Scientist: The target is the head decoration protein, with this sequence: MTVLTMSPTRGDLLKYELNASYCREAVTLKAGTNYALGSVLGRITASGKYRLSPDAEVVGDEGAEVATAVLIEAVDATAGDRTGLVVARGPAIVSKAALVFDASVDDAAKTAVKHAELSSAGIVPRDTA

The starting binder is a nanobody, numbered sequentially along its chain: EVQLQASGGGFVQPGGSLRLSCAASGATLNVFTSGWFRQAPGKEREFVSAIMYSGPGQHYYADSVKGRFTISRDNSKNTVYLQMNSLRAEDTATYYCAWLIEIEDGEYREYWGQGTQVTVSS

Colleague: Every structure and change in binding here is computed rather than measured.

Scientist: In the binder, Phe32 rests against target Ile93 and Val124, Ala50 meets target Pro91, and Ser54 grazes target Val124. What does p.Phe32Ile + p.Ala50Gly + p.Ser54Gly do to binding?

Colleague: It weakens predicted binding, so the starting design remains our template, the best design so far. No reliable bound structure emerges. All three edits trim side chains, which may cost packing.

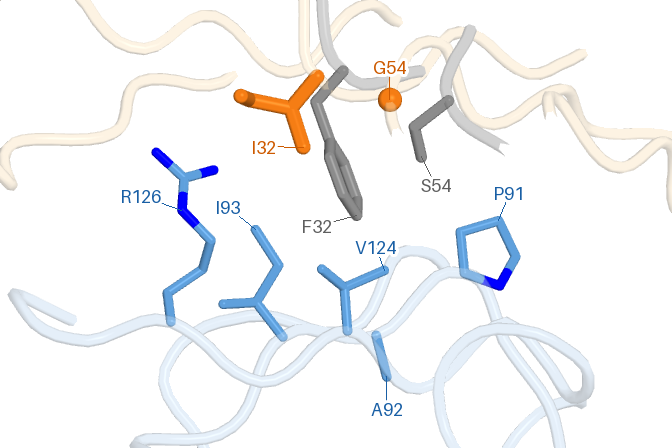
Edits p.Phe32Ile + p.Ser54Gly are shown with old side chains in gray, new ones in orange, and target residues, including Ile93 and Val124, in blue. Dashes in these pictures mark polar contacts in a single prediction; the description keeps to bonds found in a majority of the models.

Scientist: Taking only that CDR1 ring beside target Ile93 and Val124, does p.Phe32Val help or hurt?

Colleague: It is predicted to hurt, and the binder's placement becomes uncertain. This template may rely on the ring to cover that hydrophobic patch.

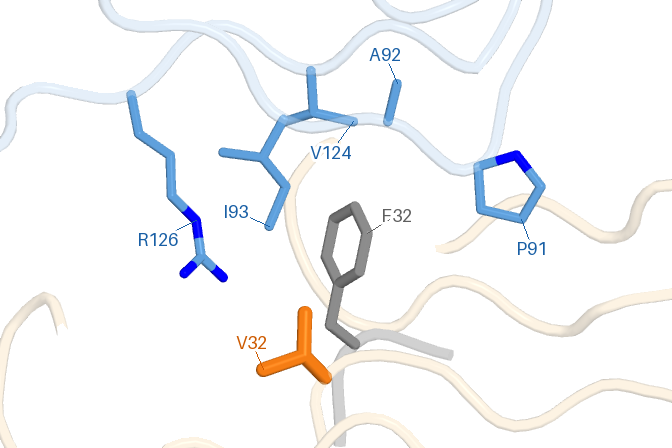
Edit p.Phe32Val is shown with target Ile93 and Val124.

Scientist: Binder Met52 lies against target Pro91 and Gly122, and binder Gly106 brushes target Thr128. Binder Tyr108 touches target Ile93 and hydrogen-bonds to Arg126. Say we engineer in p.Met52Ser + p.Gly106Ser + p.Tyr108Asn. Gain, loss, or no real change?

Colleague: A predicted loss, with no dependable pose. Small polar side chains probably cannot bury the surface that methionine and tyrosine cover.

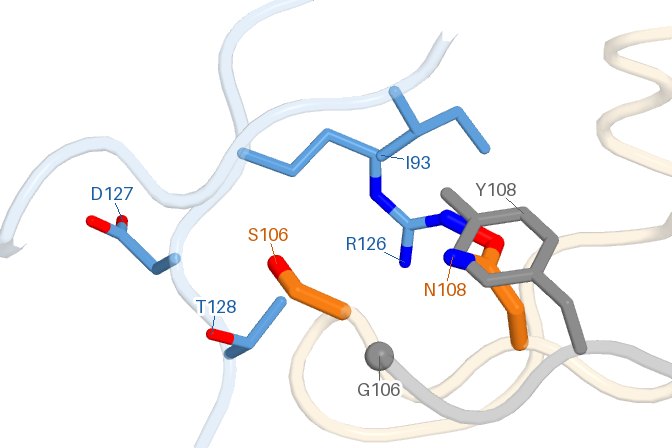
Edits p.Gly106Ser + p.Tyr108Asn are shown with target Ile93, Arg126 and Thr128.

Scientist: Binder Thr33 contacts target Pro91. In CDR3, Leu100 leans on target Tyr16, to which binder Glu110 hydrogen-bonds. Does p.Thr33Ala + p.Leu100Ala + p.Glu110Gln leave binding intact?

Colleague: Yes, and predicted binding improves greatly, making this the template. All three positions keep their partners, while binder Phe32 gains target Pro91 and Ala92, and framework Phe37 gains target Asn19. Less bulk and charge may let the surfaces settle closer, though no single edit can take the credit.

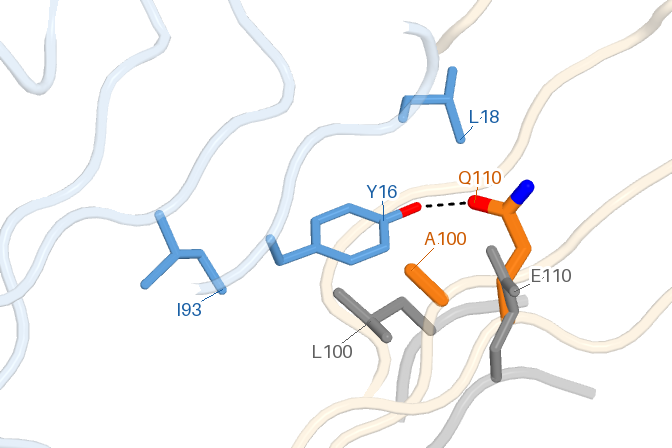
Edits p.Leu100Ala + p.Glu110Gln are shown with target Tyr16 and Leu18.

Scientist: Met52 in CDR2 sits on target Pro91 and Gly122. Would you classify binding after p.Met52Phe as increased, decreased, or unchanged?

Colleague: Sharply decreased in the prediction, with no trustworthy pose. The rigid ring may be hard to seat in the loop as it stands.

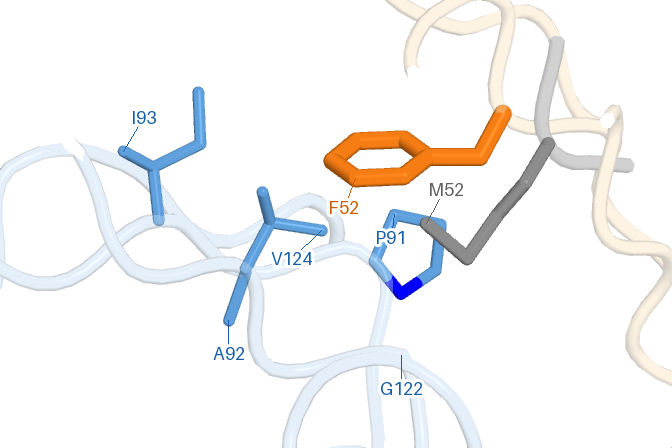
Edit p.Met52Phe is shown with target Pro91 and Gly122.

Scientist: Near that methionine, binder Ser54 skims target Val124, and binder Gly55 has no steady partner. Does p.Met52Phe + p.Ser54Met + p.Gly55Val bind more poorly than the template, or not?

Colleague: No, it is predicted to bind more strongly, and becomes the template. Phe52 covers target Pro91, Ala92, Gly122 and Val124, Met54 lies on target Ile93 and Val124, and Val55 makes glancing contacts. Binder Phe32 gives up target Pro91, Ala92 and Val124. Since Phe52 alone does badly, it seems to need one or both new neighbours to take over this hydrophobic patch.

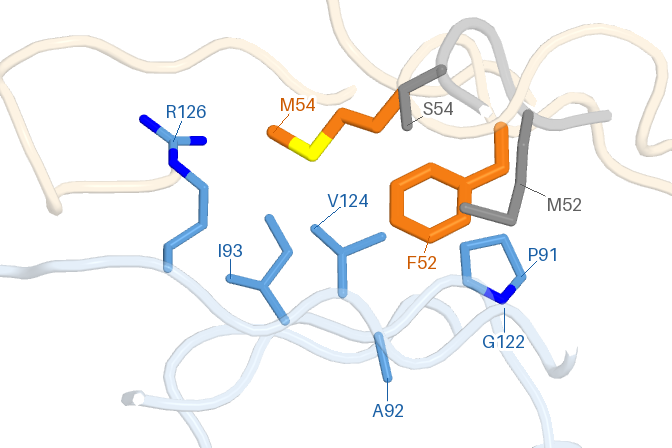
Edits p.Met52Phe + p.Ser54Met are shown with target Pro91, Ile93 and Val124.

Scientist: Binder Val55 grazes target Ser119, Gly122 and Val124. Binder Tyr108 lies against target Lys15, Tyr16 and Ile93, and binder Gln110 hydrogen-bonds to that Tyr16. What does p.Val55Ile + p.Tyr108Glu + p.Gln110Leu do to binding?

Colleague: It greatly weakens predicted binding and leaves the complex unresolved. Glutamate probably suits the ring's largely nonpolar site poorly, and leucine's side chain cannot hydrogen-bond.

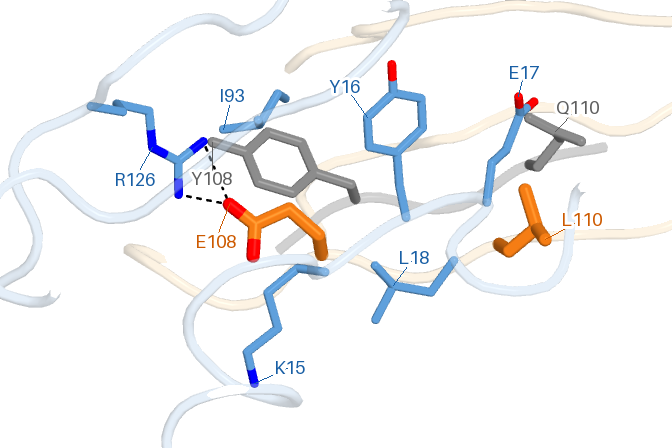
Edits p.Tyr108Glu + p.Gln110Leu are shown with target Lys15, Tyr16 and Ile93.

Scientist: Binder Ala50 touches target Pro91, and binder Asp105 just reaches target Arg126 and Ala129. Changing these along with the same tyrosine, does p.Ala50Gly + p.Asp105Thr + p.Tyr108Phe help or hurt?

Colleague: Neither, by the prediction, so the template stays. Gly50 only brushes target Leu18 and Thr105 has no lasting contact, but Phe108 keeps target Lys15, Tyr16 and Ile93. The ring appears to matter more here than its hydroxyl.

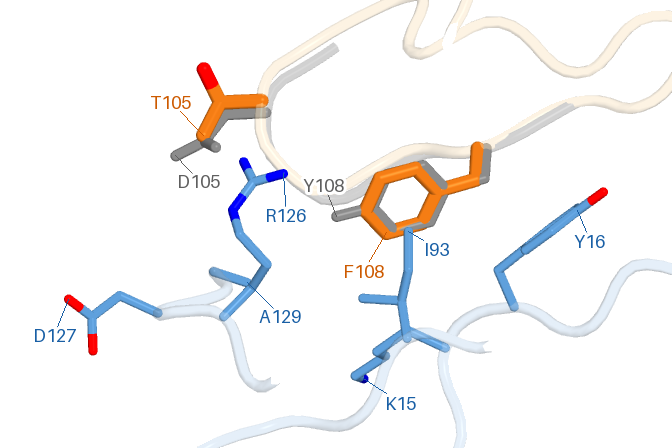
Edits p.Asp105Thr + p.Tyr108Phe are shown with target Tyr16, Ile93 and Arg126.

Scientist: Binder Met54 covers target Ile93 and Val124, while binder Tyr108 and Gln110 both engage target Tyr16. Say we introduce p.Met54Lys + p.Tyr108Glu + p.Gln110Met. Gain, loss, or no real change?

Colleague: A large predicted loss, without a credible bound arrangement. Burying charges against hydrophobic surface is probably costly, as is giving up glutamine's hydrogen bond.

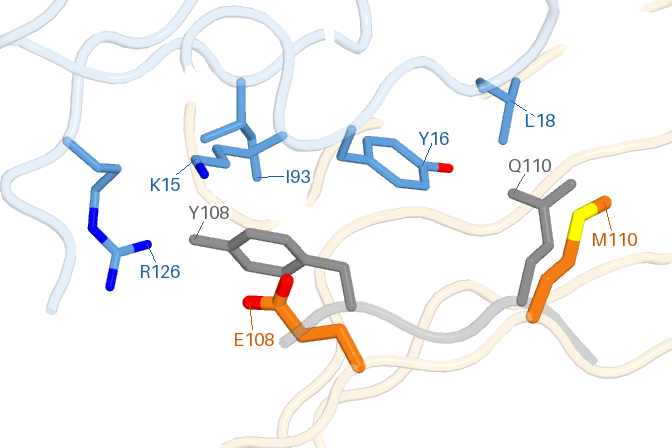
Edits p.Tyr108Glu + p.Gln110Met are laid onto the earlier design's pose, with target Lys15, Tyr16 and Ile93.

Scientist: Binder Ala33 lightly touches target Tyr16, the partner of Gln110, and binder Phe52 spans the target patch around Pro91 and Val124. Does p.Ala33Trp + p.Phe52Met + p.Gln110Arg leave binding intact?

Colleague: No, modelled binding is severely impaired. Trp33 and Arg110 both hydrogen-bond to target Tyr16 and reach Leu18. However, Met52 holds only target Pro91 and Gly122, binder Met54 loses target Ile93 and Val124, and binder Ala50 loses Pro91. The bulkier newcomers may make their contacts at the expense of CDR2.

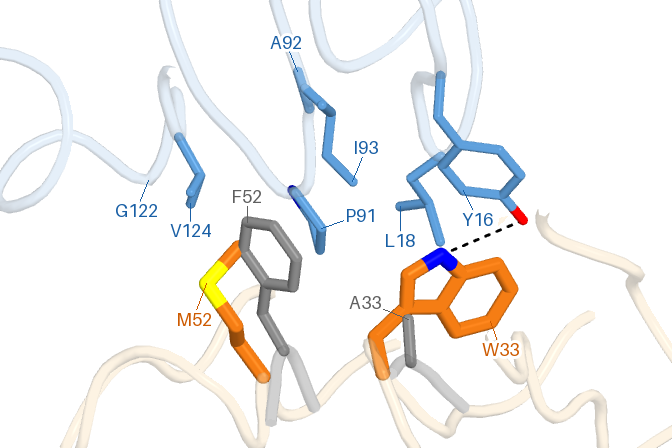
Edits p.Ala33Trp + p.Phe52Met are shown with target Tyr16, Leu18 and Pro91.

Scientist: Binder Tyr108 rests on target Lys15, Tyr16 and Ile93. Is binding increased, decreased, or unchanged by p.Tyr108His?

Colleague: Decreased, as computed. His108 keeps Tyr16 and Ile93 but loses Lys15, although binder Met54 gains target Arg126. A smaller, more polar ring probably covers this site less well.

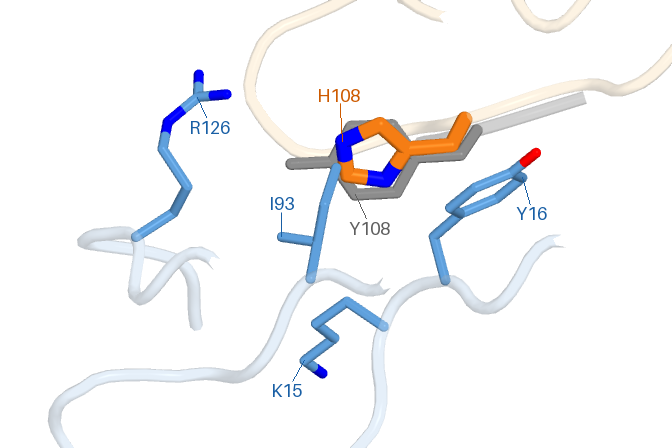
Edit p.Tyr108His is shown with target Lys15, Tyr16 and Ile93.

Scientist: Binder Phe32 and Tyr108 share target Tyr16 and Ile93, and binder Phe52 covers the target's Pro91 patch. In your opinion, does p.Phe32Gln + p.Phe52Arg + p.Tyr108Phe bind more poorly than the template, or not?

Colleague: Yes, far more poorly in the prediction, with no settled pose. Phe108 is tolerated in an earlier trial, so suspicion falls on the other edits, particularly the charge placed on a nonpolar patch.

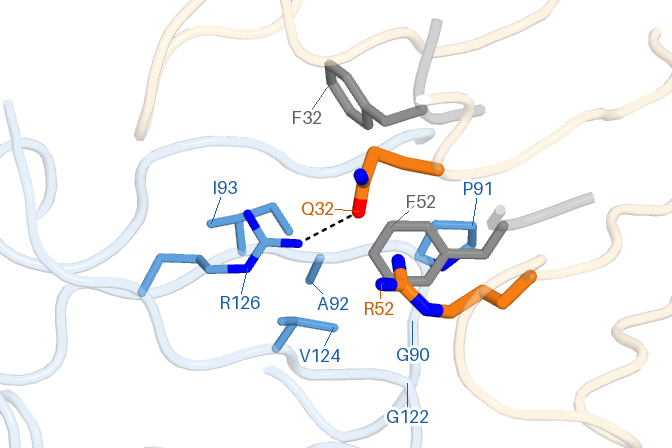
Edits p.Phe32Gln + p.Phe52Arg are shown with target Pro91, Ile93 and Val124.

Scientist: Binder Asp105 skims target Arg126 and Ala129. What does p.Asp105Ile do to binding?

Colleague: Nothing notable; predicted binding holds steady and the template stays. Ile105 finds no stable partner, suggesting that this position contributes little in this template.

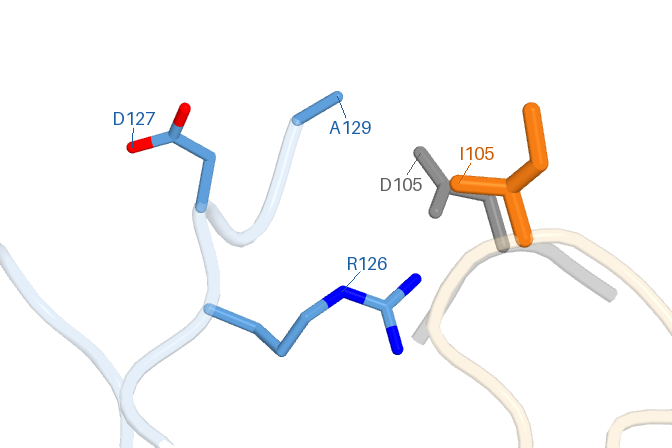
Edit p.Asp105Ile is shown with target Arg126 and Ala129.

Scientist: Take that aspartate together with binder Phe32 and Tyr108, both on target Tyr16 and Ile93. Does p.Phe32Arg + p.Asp105His + p.Tyr108Met help or hurt?

Colleague: It is expected to hurt. Arg32 sits near target Arg126, His105 only grazes target Ala129, and Met108 keeps Tyr16 and Ile93 but misses target Lys15. Repulsion between the arginines and reduced packing may both contribute.

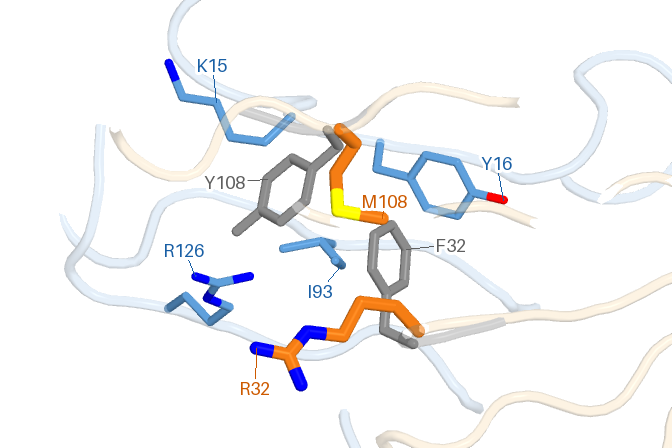
Edits p.Phe32Arg + p.Tyr108Met are shown with target Lys15, Tyr16, Ile93 and Arg126.

Scientist: Binder Phe52 occupies the target's Pro91 patch, while binder Ala100 and Gln110 meet target Tyr16. Say we make p.Phe52Met + p.Ala100Leu + p.Gln110Arg. Gain, loss, or no real change?

Colleague: A large computed loss. Removing the ring while crowding Tyr16 could be responsible, but the structure is too uncertain to show it.

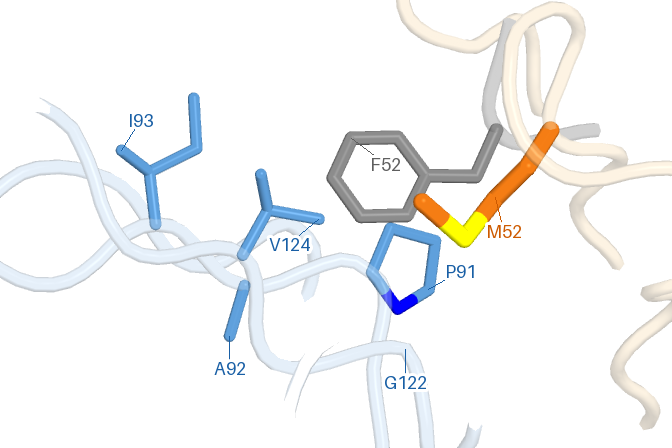
Edit p.Phe52Met is shown with target Pro91, Ala92 and Val124.

Scientist: Binder Met54 lies across target Ile93 and Val124. Does p.Met54Ala leave binding intact?

Colleague: No, predicted binding falls steeply. Ala54 merely brushes target Val124 and Arg126, and binder Ala50 loses target Pro91. This edit isolates methionine's contribution, which probably comes from a nonpolar side chain long enough to reach both target strands.

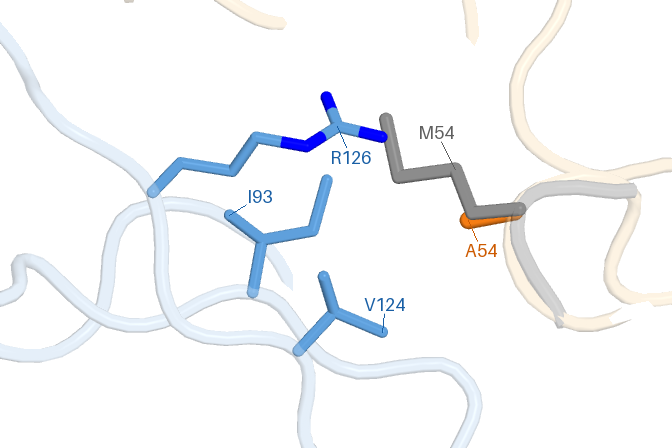
Edit p.Met54Ala is shown with target Ile93, Val124 and Arg126.

Scientist: Binder Phe32 now contacts target Tyr16 and Ile93. How would you classify binding with p.Phe32Val on this template: increased, decreased, or unchanged?

Colleague: Increased in the prediction, so this becomes the template. Val32 has no steady contact itself, but binder Phe52 gains target Ile93, and target Arg126 gains packing from binder Met54 and a hydrogen bond from binder Tyr108. The same edit hurts the starting design. With CDR2 now covering the patch, the ring at 32 may have become an obstacle to its neighbours.

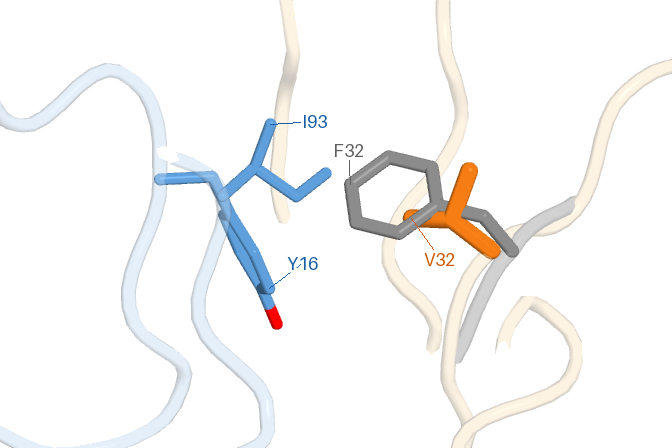
Edit p.Phe32Val is shown with target Tyr16 and Ile93.

Scientist: Binder Gln110 hydrogen-bonds to target Tyr16. Does p.Gln110Met bind more poorly than the template, or not?

Colleague: Yes, predicted binding is weaker. Met110 only skims target Tyr16 and Leu18, and binder Ala50 loses target Pro91. Methionine is similar in size to glutamine, so the missing hydrogen bond is the likely cause.

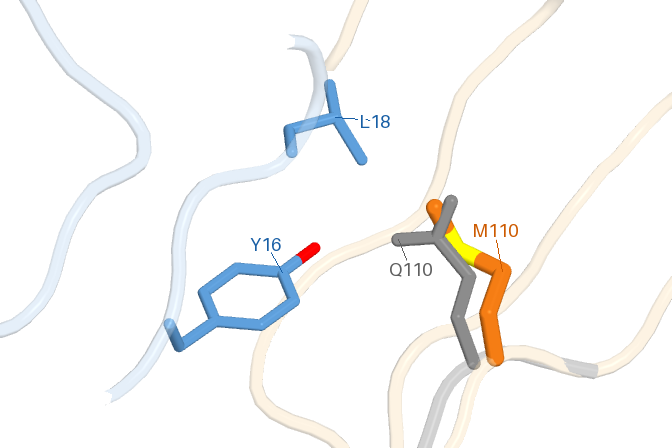
Edit p.Gln110Met is shown with target Tyr16 and Leu18.

Scientist: Which design is best overall?

Colleague: The one carrying p.Phe32Val + p.Thr33Ala + p.Met52Phe + p.Ser54Met + p.Gly55Val + p.Leu100Ala + p.Glu110Gln. It is predicted to bind far better than the start, with a confidently modelled interface.

Its sequence is: EVQLQASGGGFVQPGGSLRLSCAASGATLNVVASGWFRQAPGKEREFVSAIFYMVPGQHYYADSVKGRFTISRDNSKNTVYLQMNSLRAEDTATYYCAWAIEIEDGEYRQYWGQGTQVTVSS

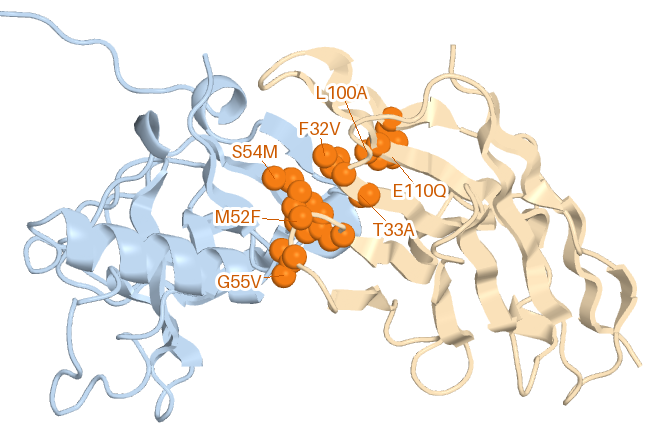
The final complex is shown with the target in pale blue, the binder in pale orange, and side chains that differ from the start as orange spheres.

Scientist: What does this target want from a binder?

Colleague: The predictions favor hydrophobic cover over target Pro91, Ala92, Ile93 and Val124, supplied by an aromatic Phe52 together with a long Met54. Around target Tyr16, they favor tyrosine or phenylalanine at binder position 108 and a neutral, hydrogen-bonding Gln110, with alanines at 33 and 100, although those alanines are never tested singly.

The binder's unedited Phe37, Phe47 and Tyr60 together cover target Leu18, Asn19, Tyr22, Gly90 and Pro91, and its Gln58 hydrogen-bonds to the backbone of target Ser120. Binder Glu102 and Asp105 end up in salt bridges with target Arg126, though Asp105 is replaceable in an earlier template.

The predictions disfavor shortening binder Met54 and, judging from combined edits, adding charge at 32, 52, 54 or 108 or crowding target Tyr16. They favor the smaller valine at binder position 32 only in the later design, where CDR2 already covers the hydrophobic patch.